# Mutating a nanobody against a putative RNA binding protein

The target is a putative RNA binding protein from Gammaproteobacteria.

Target sequence: MPTLNNSQKRHLKALAHHRKPVVIIGAGGLTPAVMHEILLALDHHELVKIRINTEEREDREAMIVEICEAAEATLVQRIGHIATLFRRNLDSPRIELP

Starting nanobody, numbered sequentially along the chain: QVQLVESGGGVVQPGRSLRLSCAASGFTFRTSLMGWYRQAPGKQRELVASIFSRSSFINYADSVKGRFTISRDNSKNTMYLQMNSLKPEDTAVYYCARNTLKGPPEEGGYDYWGQGTQVTVSS

Predicted complex (target, then binder):
């Protein structure tokens, strides 16, 4: 997986600033169904926000690591309960990167 | 070439235990979402348990919670299913699978399946 450089990360953060989370992880936690939703969102948008509504910060951080590994996605930013993820759709690219 | 090989099935009496193993090769096991599925005669294949790459997130079907334990050993490319307190309704062919995450978990989303191992629970 190619690593994003600093210019690319800044670009993605700017694009994500006003976006709303498209997947919400609730009390059921990270399940295969939730992971499937995240992958569909990444395929469609490339750049997505997810909201992780767990009480423990350590649980949220562990979920983000797991999601990024399973999806082969890059963590662009994490602010509170919101994680911003990026994965290029090589078949149908949507976002131009500097 | 991806290979998944199940072992550990057999015929046991109700209340007994079995441990299934799934040996994996041909892909990066450590980063894969893996699962155990089962198919009883005349029924659709169903998810029994799933385990994410770091063993931090595990899901079980309601029918096996508290009785079955999924685990993985990434250093050996092996996944396990410990089945305790077996019941006749657990009788099925058990499959290990790599979840591709490209389809609904109930209907697939797997690109590979093992050949299966028979578990029969009967007097």
């Amino acid at each position: 997986m190619p690593t994003l450089n600093n210019s690319q990360k800044r670009h993605l953060k700017a694009l994500a600033h006003h976006r709303k989370p498209v997947v919400i992880i609730g009390a059921g936690g990270l399940t295969p169904a939730v992971m499937h939703e995240i992958l569909l969102a990444l395929d469609h948008h490339e750049l997505v926000k997810i909201r992780i509504n767990t009480e423990e910060r350590e649980d949220r951080e562990a979920m983000i690591v797991e999601i990024c590994e399973a999806a082969e996605a890059t963590l662009v930013q994490r602010i509170g309960h919101i994680a911003t993820l990026f994965r290029r759709n090589l078949d149908s690219p949507r976002i131009e990167l500097p | 070439q991806v290979q998944l090989v199940e072992s550990g099935g057999g015929v046991v009496q109700p209340g007994r235990s079995l441990r299934l193993s799934c040996a994996a090769s041909g892909f990066t096991f450590r980063t894969s979402l893996m699962g155990w599925y089962r198919q009883a005669p005349g029924k659709q294949r169903e998810l029994v348990a799933s385990i994410f790459s770091r063993s931090s997130f595990i899901n079980y079907a309601d029918s096996v919670k508290g009785r079955f334990t999924i685990s993985r050993d990434n250093s050996k490319n092996t996944m396990y299913l410990q089945m305790n307190s077996l019941k006749p309704e657990d009788t099925a062919v058990y499959y290990c699978a790599r979840n591709t995450l490209k389809g609904p978990p109930e209907e697939g989303g797997y690109d590979y399946w093992g050949q299966g191992t028979q578990v029969t629970v009967s007097s």

Every structure here is computed rather than measured, as is every verdict on whether a mutation strengthens binding, weakens it or leaves it alone.

Round 1. The mutation F57→Y, in the nanobody's CDR2 loop, gives a poorer predicted binder than the starting design. Tyrosine adds a hydroxyl to the tip of the ring, but neither version can be placed on the target with confidence, so there are no contacts to explain the difference. The starting design remains the incumbent.

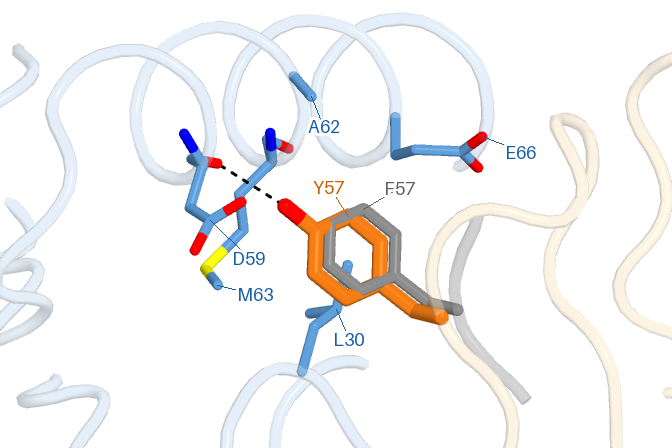
F57→Y near target L30, D59, A62, M63 and E66, with the old side chain in gray, the new one in orange and target residues in blue. Each close-up shows one of several predicted models, with close polar atoms joined by dashes; only those that persist from model to model count as bonds in the text.

Round 2. With S56→K in CDR2, predicted affinity rises. The nanobody now settles into a credible pose, in which the lysine forms a salt bridge with target D59. A long, positive side chain suits this acidic spot on a helix, though with no earlier pose to compare, the bridge is only a plausible cause of the gain. K56 is carried forward.

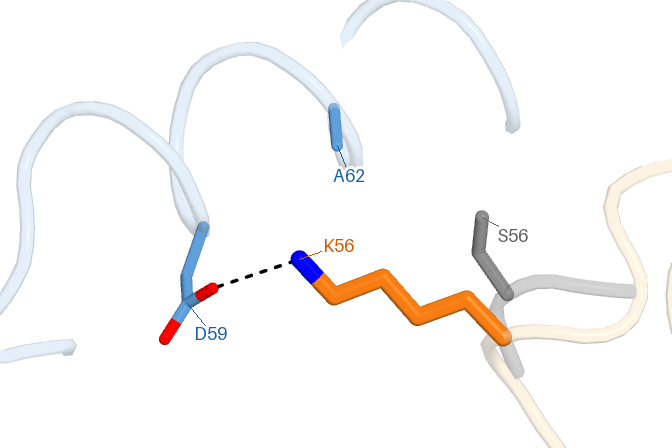
S56→K beside target D59 and A62.

Round 3. N99→M, in CDR3, is predicted to strengthen binding greatly. The asparagine had no lasting contact with the target, whereas methionine lies against target P32, whose ring offers a nonpolar surface. Nearby, binder L101 gains contact with target P32 and H36, along with a backbone hydrogen bond to H36, while binder S50 loses its packing against P32. The benefit may therefore come partly from seating the neighbouring stretch of CDR3. M99 joins the incumbent.

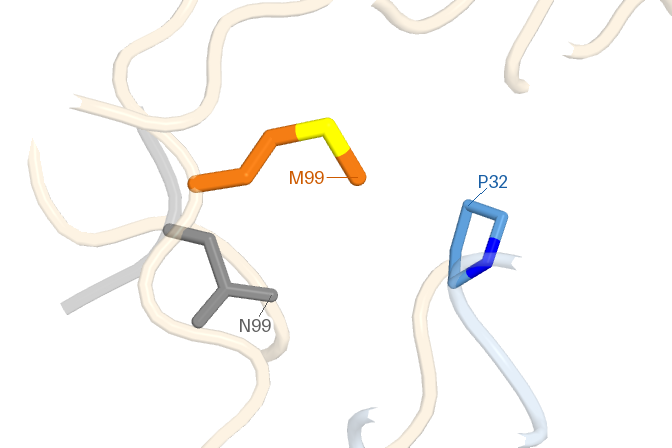
N99→M next to target P32.

Round 4. Pairing S53→A in CDR2 with M99→G in CDR3 lowers predicted affinity. Alanine keeps the backbone hydrogen bond to target E66 but lacks the hydroxyl that bonded to E66 and E69. Glycine gives up the contact with target P32, and binder L101 stops packing against target H36. Either mutation could account for the drop, and neither is kept.

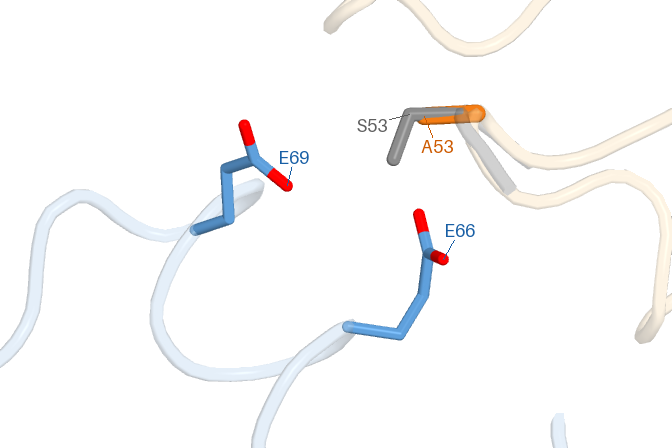
S53→A with target E66 and E69.

Round 5. S50→I and S53→H, both in CDR2, together make a poorer predicted binder. Isoleucine presses on target P32, which the serine only grazed. Histidine retains the hydrogen bonds to target E66 and rests against E66, E69 and A70, but drops the bond to E69. Elsewhere, binder L33 reaches target A70, while binder F52 and M99 lose target T31 and P32 respectively. The added bulk may displace useful contacts, though the blame cannot be divided between the mutations. The incumbent stands.

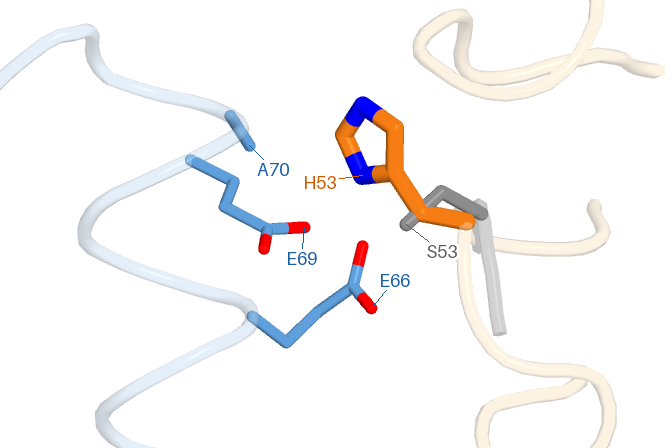
S53→H alongside target E66, E69 and A70.

Round 6. F57→Y returns, this time with G103→I in CDR3, and predicted affinity falls sharply. Tyrosine covers the same target residues as phenylalanine (L30, A62, M63 and E66) and adds a hydrogen bond to the M63 backbone. At binder position 103, the backbone hydrogen bond to target H36 disappears, and binder L101 no longer packs against P32 or H36. New contacts from binder R54, L101 and P104 do not compensate. Isoleucine may prevent a loop shape that glycine allows, but F57→Y also fared poorly alone in round 1, so both are suspects. Both are discarded.

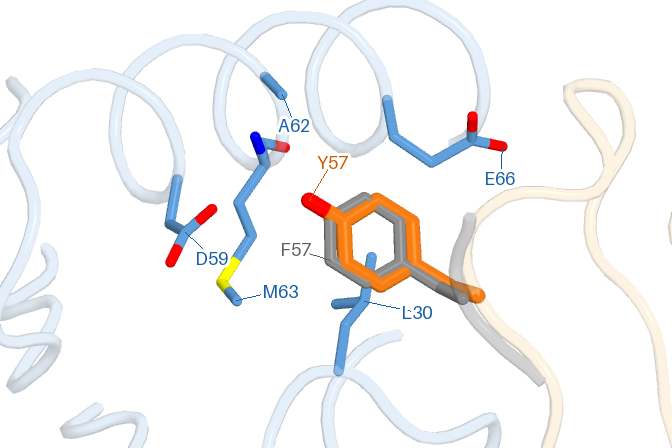
F57→Y among target L30, D59, A62, M63 and E66.

Round 7. On its own, S50→W is predicted to weaken binding. The large ring turns a glancing touch on target P32 into real packing, and binder R54 gains contact with target E66. However, binder F52 comes off target T31 and binder M99 comes off P32, just as in round 5. The repeat suggests that a large residue at position 50 crowds its neighbours. Serine stays.

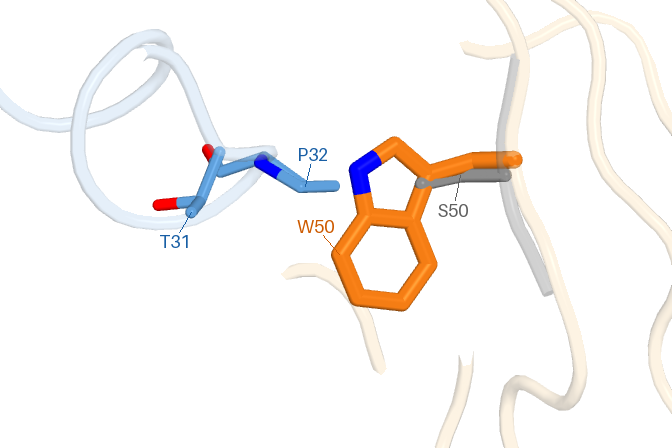
S50→W near target T31 and P32.

Round 8. The CDR2 pair F52→Y and F57→Y yields a much poorer predicted binder. In the incumbent, F52 sits against target L30, T31, M35 and E66, and F57 against L30, A62, M63 and E66. With both hydroxyls added, no reliable pose emerges. Burying polar groups in this largely nonpolar patch could be costly, but there are no new contacts to check that idea against. Both phenylalanines remain.

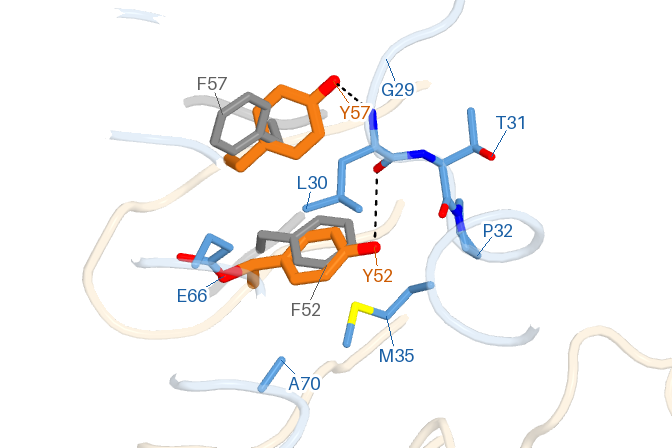
F52→Y and F57→Y, with target residues including L30, T31, M35 and E66.

Round 9. The reversal K56→S leaves predicted affinity about the same. Serine gives up the salt bridge to target D59 and the packing against A62, and binder F52 loses touch with target T31. This tempers the lesson of round 2: the lysine helped the starting design, but seems dispensable now, perhaps because M99 helps hold the pose. The incumbent keeps K56.

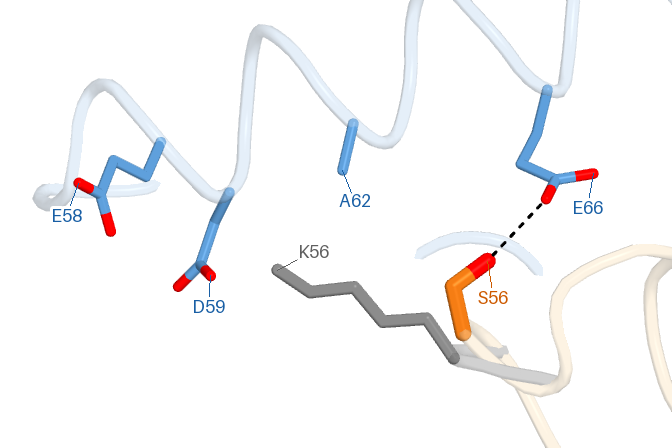
K56→S with target E58, D59, A62 and E66.

Round 10. Predicted affinity falls with S53→Y. The serine made hydrogen bonds to target E66 and E69 through its side chain, and to E66 through its backbone. Tyrosine merely lies against those glutamates, with none of the bonds intact. It also has a hydroxyl, but probably holds it too far from the backbone to do the same job. The mutation is dropped.

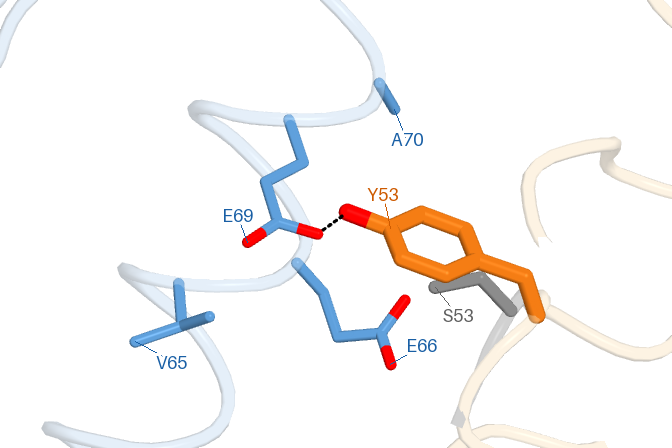
S53→Y beside target V65, E66, E69 and A70.

Round 11. L101→W, in CDR3, produces a poorer predicted binder. Leucine nestled against target P32, M35 and H36, with a backbone hydrogen bond to H36. Tryptophan keeps M35 and reaches L39, further along the helix, but lets go of P32 and H36. Binder M99 also loses P32, although binder L33 and S50 move onto it. The larger ring seems to shift CDR3 out of its favored position, and the incumbent retains leucine.

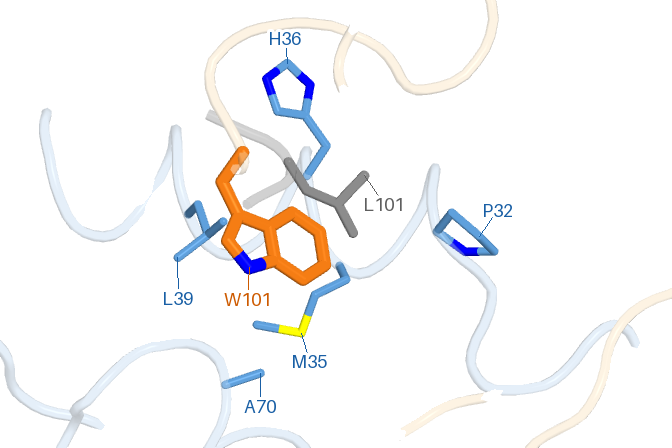
L101→W amid target P32, M35, H36, L39 and A70.

Round 12. Combining S53→R with the reversal M99→N is predicted to weaken binding severely. Arginine keeps the backbone hydrogen bond to target E66 and trades serine's side-chain bonds for a salt bridge and other contacts with E69. Asparagine only brushes target P32, and binder L101 loses the packing against P32 and H36 that it gained in round 3. That round makes the loss of methionine a likely contributor, while arginine's own effect is unresolved. Neither mutation is adopted.

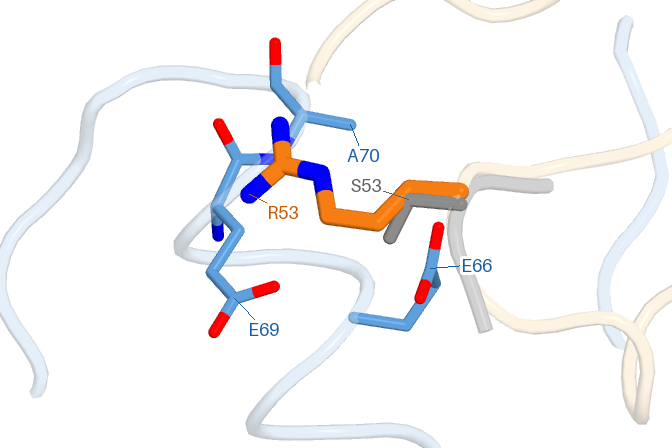
S53→R near target E66, E69 and A70.

Round 13. Tried alone, F52→Y sends predicted affinity steeply down. Phenylalanine was bedded against target L30, T31, M35 and E66, whereas the tyrosine variant cannot be positioned with any confidence. This mutation is thus enough to cause the kind of drop seen in round 8. The site may lack room or a bonding partner for the hydroxyl, though without a pose that is conjecture. F52 stays.

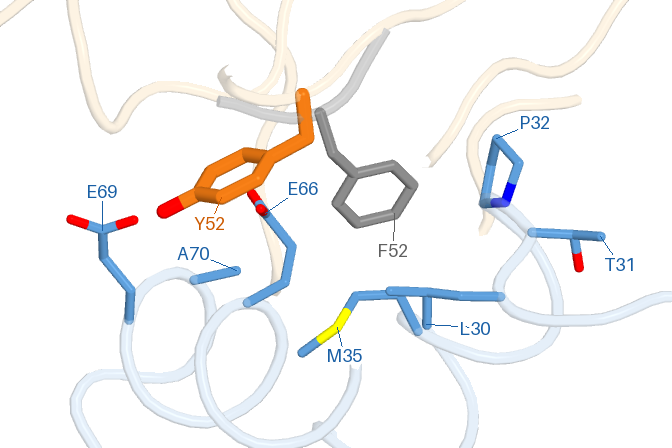
F52→Y laid onto the earlier design's pose, with target residues including L30, T31, M35 and E66.

Round 14. The S50→G variant is a poorer predicted binder. Glycine, like serine, hardly meets target P32, so the differences lie elsewhere. Binder N59 loses its hydrogen bond to the target L30 backbone, and binder L101 leaves target P32 and M35, while binder L33 and M99 pick up contacts in that patch. Since both enlarging and removing the side chain hurt, serine may be about the right size to support its neighbours. The incumbent is unchanged.

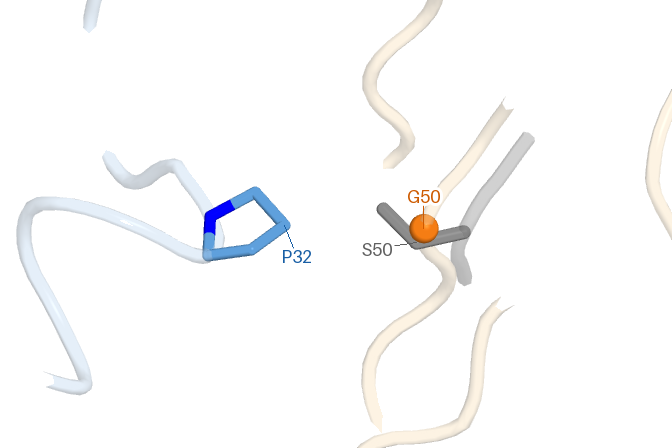
S50→G next to target P32.

Round 15. N59→D, in CDR2, makes no clear difference to predicted binding. Aspartate has nearly the shape of asparagine and still rests on target T31 and P32, but it lacks the amide donor and loses the hydrogen bond to the target L30 backbone. That bond apparently matters little. The incumbent carries on with N59.

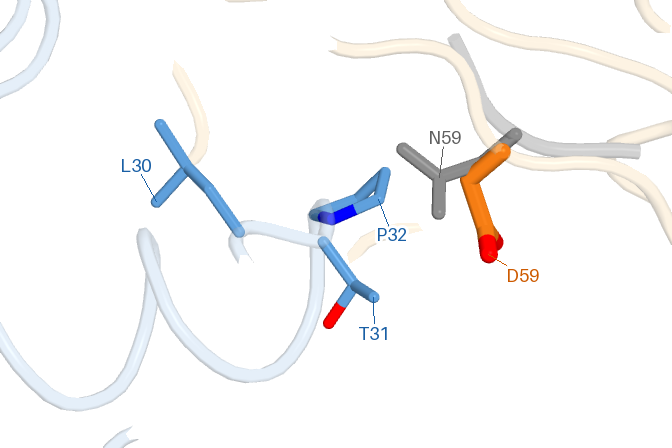
Binder N59→D with target L30, T31 and P32.

Round 16. At the same position, N59→R is predicted to weaken binding. Arginine bonds to the backbone of target G28 instead of L30, and stays against T31 while losing P32. Read alongside round 15, this suggests that a compact fit against T31 and P32 counts for more than a hydrogen bond to the target's loop. Asparagine is retained.

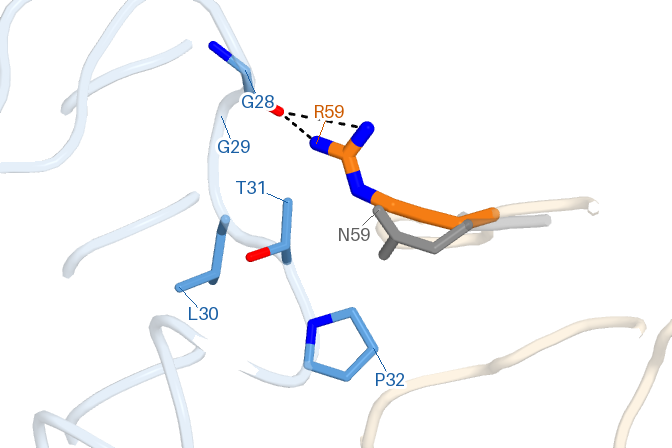
Binder N59→R alongside target G28, G29, L30, T31 and P32.

Round 17. The nanobody's own T31→K, in CDR1, together with S55→G in CDR2, gives a better predicted binder. Lysine lies against target E69, as threonine did, and its charge may suit that acidic surface even though no salt bridge appears. Serine 55 had no stable contact and glycine only skims target E66, but its flexibility may help the loop settle. Elsewhere, binder R54 gains packing against E66, and binder S50 against target P32. Neither mutation can be credited separately, and both are kept.

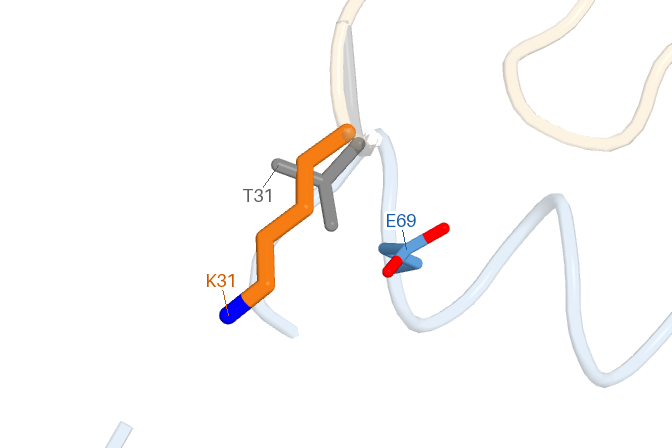
Binder T31→K beside target E69.

The best design overall is the one from round 17, carrying T31→K, S55→G, S56→K and N99→M. It is a far better predicted binder than the start, with a moderately confident modelled interface.

Final sequence: QVQLVESGGGVVQPGRSLRLSCAASGFTFRKSLMGWYRQAPGKQRELVASIFSRGKFINYADSVKGRFTISRDNSKNTMYLQMNSLKPEDTAVYYCARMTLKGPPEEGGYDYWGQGTQVTVSS

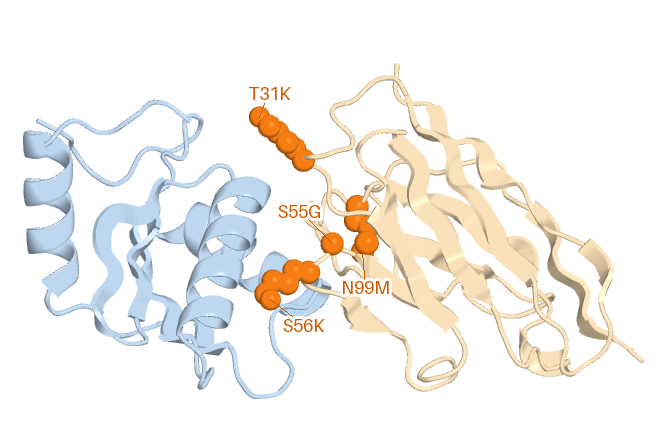
The whole final complex, with the target in pale blue, the binder in pale orange and the side chains that differ from the start as orange spheres.

So what does this target want from a binder? The predictions favor well-fitted nonpolar side chains over the patch around target L30, P32, M35 and H36. In CDR3, that means methionine at 99 against P32, the clearest single gain, and leucine at 101 along the helix, with the backbones of L101 and G103 bonding to H36. In CDR2, it means phenylalanine at 52 and 57, both resting on target L30, with a small serine at 50 and a compact asparagine or aspartate at 59.

Along the acidic helix bearing target D59, E66 and E69, the favored design offers hydrogen bond donors and positive charge. Binder S53 bonds to both glutamates, and R54, which was never varied, forms salt bridges with them. Lysine at binder position 56 helps early but appears optional later, while lysine at 31 and glycine at 55 are supported only as a pair.

The predictions disfavor tyrosine at binder position 52 most clearly, and also at 53 and 57. They likewise argue against tryptophan or glycine at 50, arginine at 59 and tryptophan at 101, with more tentative evidence against isoleucine at 103. On this surface, a bigger side chain often gains a contact at the expense of existing ones, so a mutation is best judged by what happens to its neighbours too.